Side-chain replacements in a minibinder against methoxymalonate biosynthesis D-alanyl carrier protein

The target was the methoxymalonate biosynthesis D-alanyl carrier protein from Actinomycetes.

Target sequence: METAGEGRGTAPGEAELPGDTEQEVLRFLQARTRRPWQTDTDLFAKGGLSSLFAMELVVHLEKSFGVSIRGADLRLDNFRTVEAMTALVQRLRASAAGARGE

Starting binder sequence: SAEIEDAAFRYVIEFVNKVNRERLRFSSPAEMRRAFERFLEKNASAELRANPEFQRASGAMLQEFIDVYFSPGNRERFLNGGILFSQ

All structures and outcomes here came from computed predictions, and no affinity was measured.

1. The first trial changed F to V at position 9, in helix 1 of the binder, where the ring lay against target A54, L74, R75, L76 and F79. The likely effect, as modelled, was much weaker binding. The variant could not be placed on the target with confidence, so it offered no new contacts to examine. Valine was presumably too short to fill the largely hydrophobic site that held the ring. The starting design remained the parent, the best design so far and the basis for the next replacement.

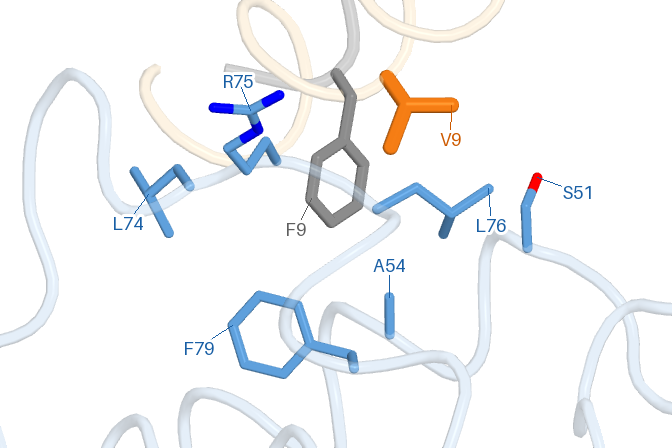
F to V at binder position 9, with the old side chain in gray, the new one in orange, and target S51, A54, L74, R75, L76 and F79 in blue. Throughout, dashed lines are the polar contacts of just the one model drawn; the text goes by what most predictions agree on, which may be fewer bonds.

2. The replacement was D to N at position 6 in helix 1, where the aspartate rested against target R75. The predicted affinity exceeded that of the parent. N6 kept that contact and added a hydrogen bond to the backbone of target L76, while binder M61 came against target S51. Asparagine is about the size of aspartate but is neutral and can donate hydrogen bonds, which probably suited the exposed backbone here. N6 was carried forward.

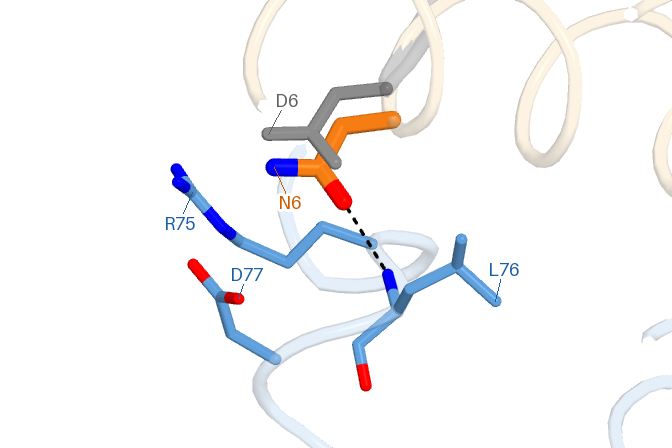
D to N at binder position 6, with target R75, L76 and D77.

3. Next came E to K at position 14 in helix 1, where the glutamate packed against target L74. The computed affinity declined from that of the parent. The lysine only grazed L74. Poorer packing or the reversal of charge could have been responsible, and this trial did not separate them. E14 stayed.

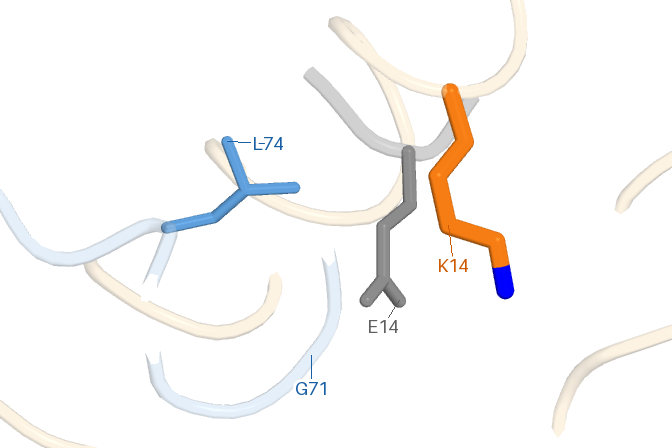
E to K at binder position 14, with target G71 and L74.

4. This trial changed I to T at position 13 in helix 1, where isoleucine touched target M55, V58 and L74. In the prediction, the mutant looked like a large improvement. T13 still met M55 and L74 but no longer reached V58. Elsewhere, binder N6 gained hydrogen bonds to the backbone and side chain of target D77, and binder E64 lost its bond to target S51. The smaller residue may have let helix 1 settle into a better position, a reminder that a hydrophobic patch does not always reward more bulk. The variant became the parent.

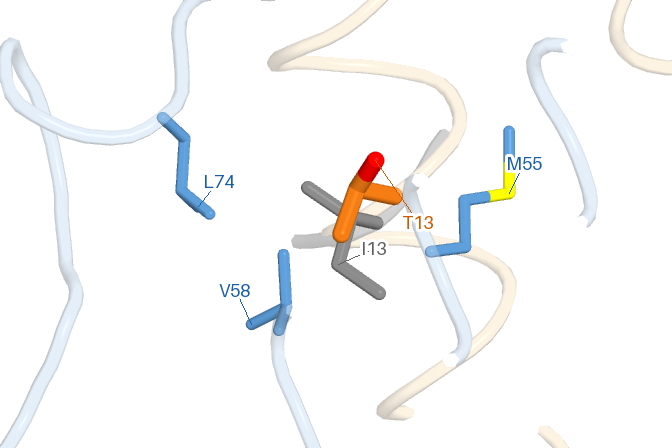
I to T at binder position 13, with target M55, V58 and L74.

5. The replacement was F to I at position 9, whose ring now contacted target A54, M55, V58, L74, R75, L76 and F79. According to the prediction, the variant bound far worse than the parent. No reliable bound arrangement emerged. Isoleucine is strongly hydrophobic, so the site seemed to need the reach and flat shape of the ring as well as its nonpolar character. F9 was retained.

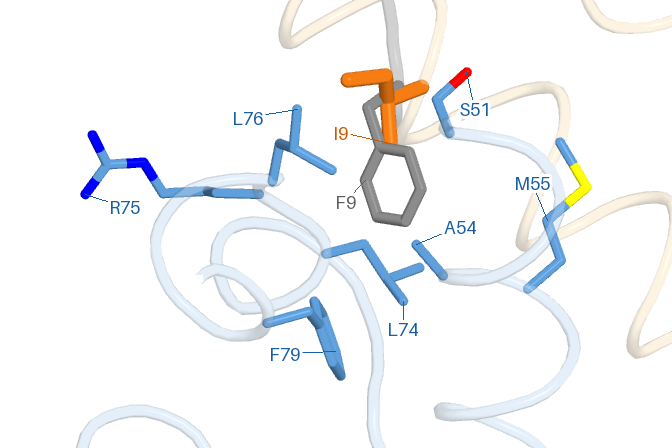
F to I at binder position 9, with target S51, A54, M55, L74, R75, L76 and F79.

6. The edit was R to Y at position 10 in helix 1, where arginine lay along target G71 and L74. The change hurt predicted binding. Tyrosine touched the same residues, so the contacts did not explain the loss. The parent kept R10.

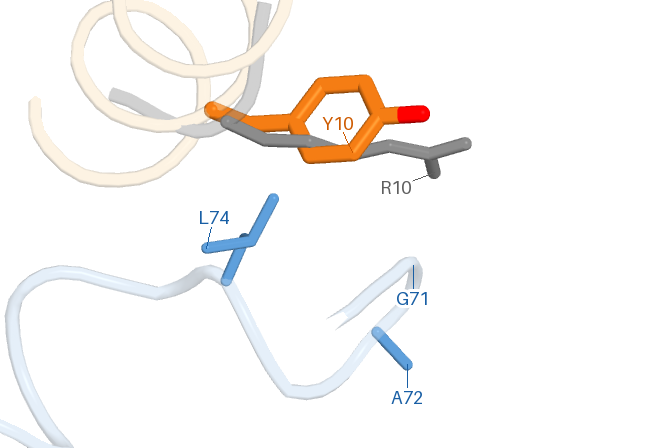
R to Y at binder position 10, with target G71, A72 and L74.

7. In helix 4 of the binder, the replacement was M to H at position 61, where methionine leaned on target S51. The expected effect was weaker binding. H61 formed a hydrogen bond to S51 and touched target M55, but binder E5 lost contact with target L76, and binder N6 lost its hydrogen bonds to target D77. The local gain apparently came at a greater cost along helix 1. M61 stayed.

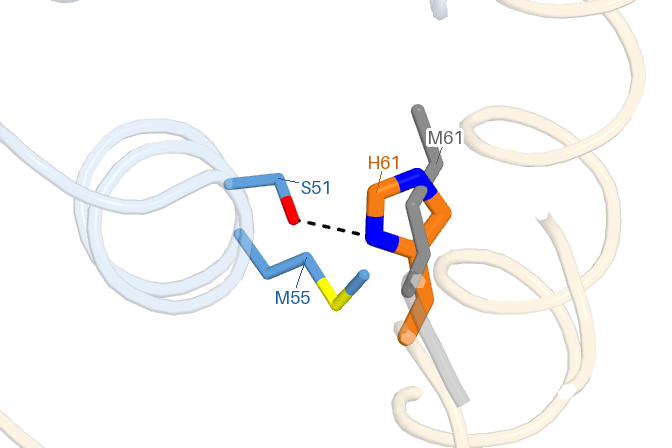
M to H at binder position 61, with target S51 and M55.

8. This trial changed N to F at position 17 in helix 1, where asparagine had no consistent contact with the target. The modelled affinity surpassed that of the parent. The new ring packed against target V58 and V59, and binder E64 regained its hydrogen bond to target S51. A large nonpolar side chain probably helped by covering hydrophobic surface that the asparagine had left unused. F17 joined N6 and T13 in the parent.

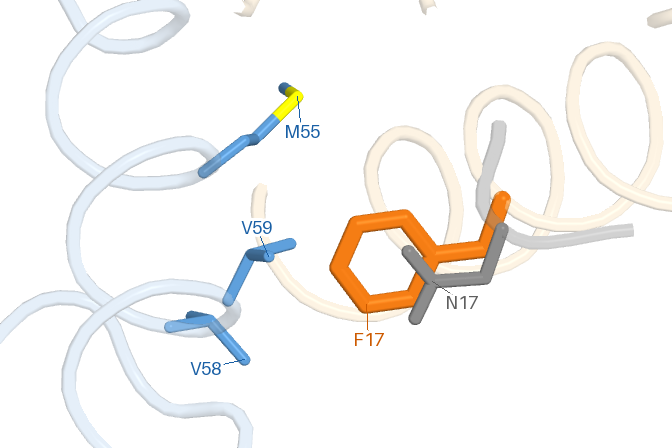
N to F at binder position 17, with target M55, V58 and V59.

9. The replacement was E to A at position 64 in helix 4. The glutamate had made hydrogen bonds to the backbone of target S51 and L52 and to the S51 side chain. The computed affinity showed no real departure from that of the parent. A64 simply rested against L52. Polar groups must give up water to bond with each other, so the lost hydrogen bonds may have been worth little on balance. The parent was unchanged.

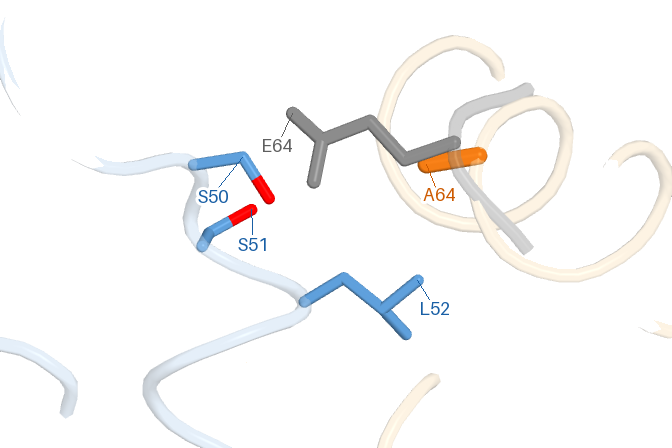
E to A at binder position 64, with target S50, S51 and L52.

10. Next came T to L at position 13, where threonine touched target M55 and L74. As modelled, the mutant looked like a large step backward. Leucine met the same residues, and binder F17 gained contact with L74. However, binder N6 lost its packing and backbone hydrogen bond with target D77, and binder F9 lost contact with M55. As with isoleucine, the extra bulk plausibly kept helix 1 from seating well. T13 remained.

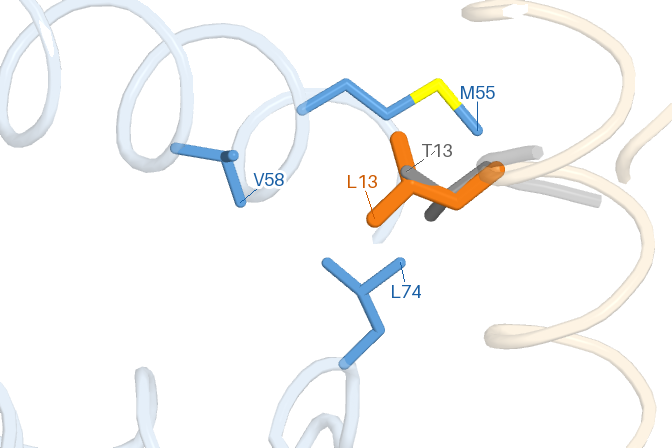
T to L at binder position 13, with target M55, V58 and L74.

11. The edit was S to M at position 86, in a loop near the binder's C terminus, where serine only brushed target R32. According to the prediction, the variant bound about as well as the parent. Methionine made a similarly faint contact with target E56. The position was probably too peripheral for the longer side chain to matter, and the replacement was not carried forward.

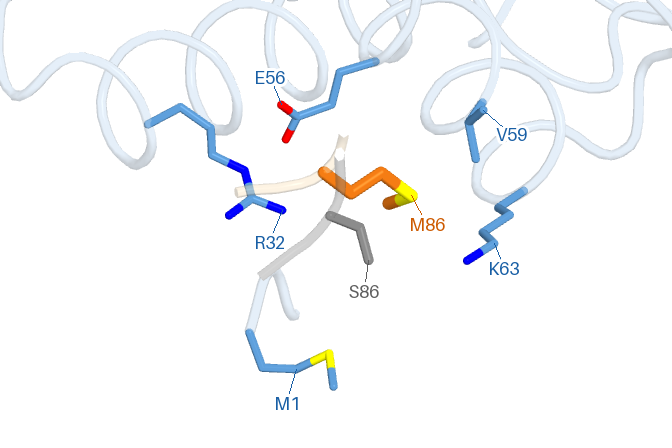
S to M at binder position 86, with target M1, R32, E56, V59 and K63.

12. In the same loop, the replacement was F to L at position 85, whose ring lay against target E56. The change was essentially neutral for predicted binding. Leucine kept that contact and also reached target M55. An aliphatic side chain seemed an adequate substitute here, unlike at binder position 9, so the value of a phenylalanine depended on its surroundings. The parent kept F85.

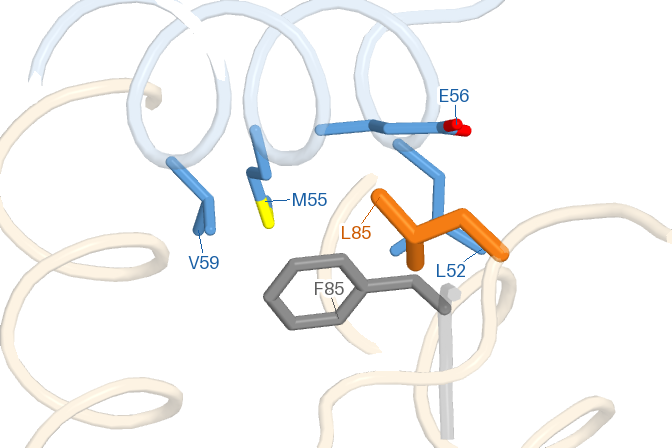
F to L at binder position 85, with target L52, M55, E56 and V59.

13. This trial changed N to Y at position 6. The asparagine had packed against target R75 and D77, with hydrogen bonds to the backbone of target L76 and D77 and to the D77 side chain. The predicted effect was much weaker binding. Tyrosine touched R75, L76 and D77 and bonded to the D77 side chain, but the backbone bonds were gone. Binder E5 also lost its contact with L76 and its salt bridge to target R80, and binder E64 lost its bond to the backbone of target S51. The ring was probably too large for a place where a short amide could approach the backbone. N6 stayed.

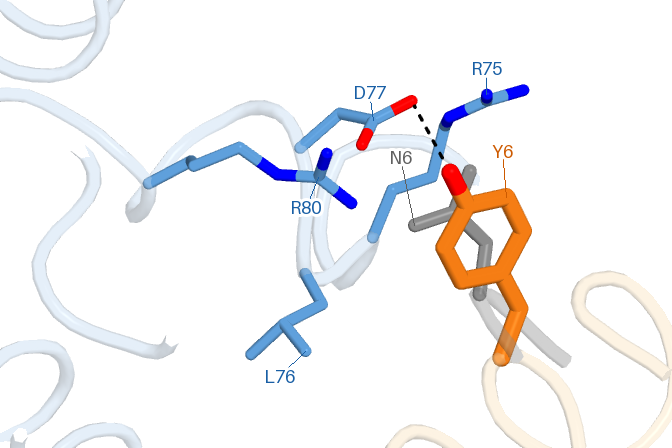
N to Y at binder position 6, with target R75, L76, D77 and R80.

14. The replacement was N to E at position 6, again removing the amide that engaged target R75, L76 and D77. The predicted affinity trailed that of the parent. Glutamate kept hydrogen bonds to the backbone of L76 and D77, but put a negative charge near the D77 side chain. Binder E5 lost its salt bridge to target R80, and binder F9 lost contact with target M55 and F79. Charge repulsion was a plausible cause, and would also fit the earlier advantage of asparagine over aspartate. The parent was unchanged.

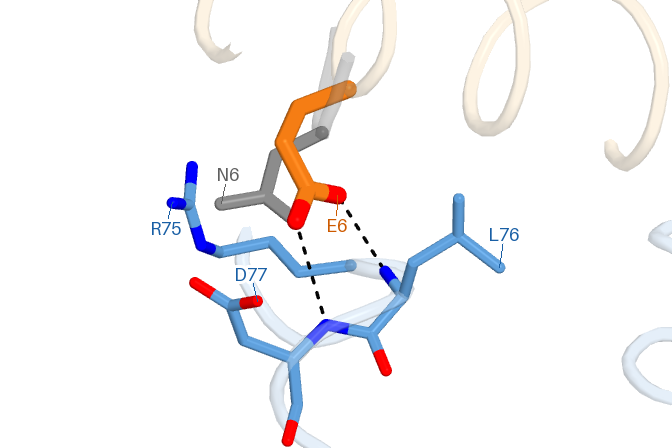
N to E at binder position 6, with target R75, L76 and D77.

15. Next came T to H at position 13, where threonine sat against target M55 and L74. The computed affinity fell steeply from that of the parent. Histidine kept those contacts and reached target V58, but binder F17 lost V58, and binder N6 no longer packed against target D77. Like isoleucine and leucine, histidine was probably too bulky here, and its polarity did not make up for that. T13 was retained.

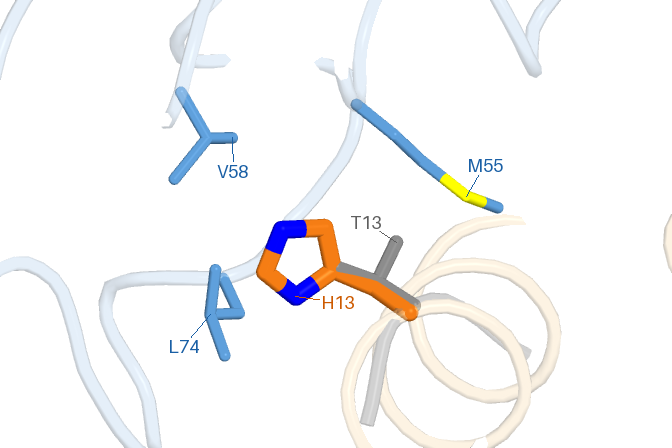
T to H at binder position 13, with target M55, V58 and L74.

16. The edit was F to D at position 9, where the ring nestled among target A54, M55, V58, L74, R75, L76 and F79. In the prediction, the mutant looked like a major setback. The binder took up a different position on the target, with D9 touching target S50 and forming hydrogen bonds to target S50 and S51. Burying a charge among nonpolar residues is costly, which probably disfavored the original arrangement. F9 stayed.

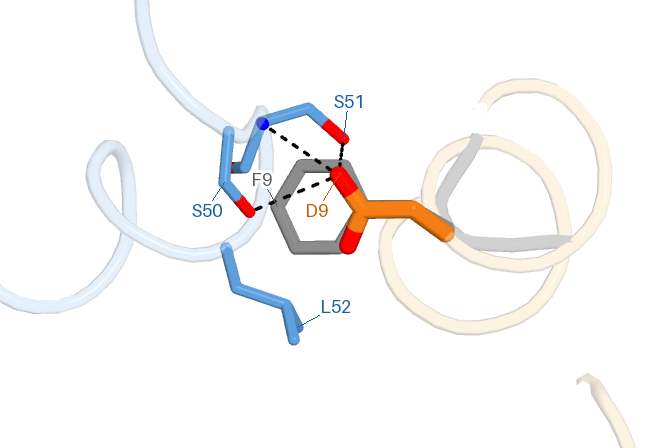
F to D at binder position 9, with the old binder overlaid on the new pose and target S50, S51 and L52 shown.

The best design overall came from trial 8 and carried D to N at position 6, I to T at position 13 and N to F at position 17. Its interface was modelled with confidence, and it was predicted to bind far better than the starting design.

Final binder sequence: SAEIENAAFRYVTEFVFKVNRERLRFSSPAEMRRAFERFLEKNASAELRANPEFQRASGAMLQEFIDVYFSPGNRERFLNGGILFSQ

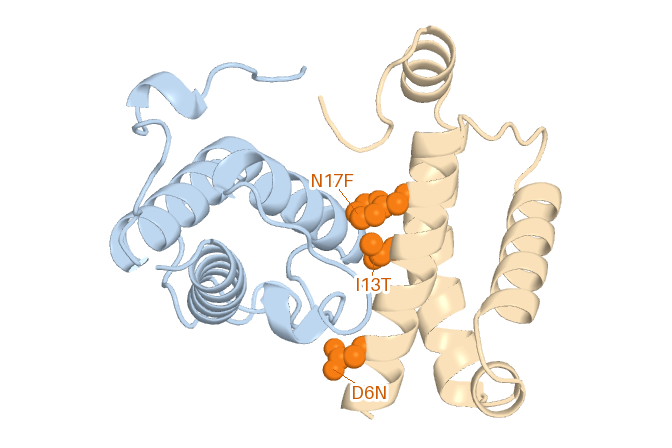
The whole final complex, with the target in pale blue, the binder in pale orange, and the side chains that differ from the start as orange spheres.

The predictions favored an interface carried mainly by binder helix 1. Position 9 called for phenylalanine in the hydrophobic site around target A54, M55, L74, L76 and F79. Position 6 did best with a short, neutral amide bonding to target L76 and D77, position 13 with a small threonine against target M55 and L74, and position 17 with a nonpolar ring over target V58 and V59. Binder R10, E14 and M61 were each preferred to the single alternative tried, whereas positions 64, 85 and 86 tolerated their replacements without gain.

The choices to avoid, by these predictions, were a smaller aliphatic or acidic residue at binder position 9, a bulky or acidic one at position 6, and a side chain larger than threonine at position 13. Several replacements added a local contact while disturbing others, so the favored side chains were those that appeared to fit their own site and leave the rest of helix 1 well seated.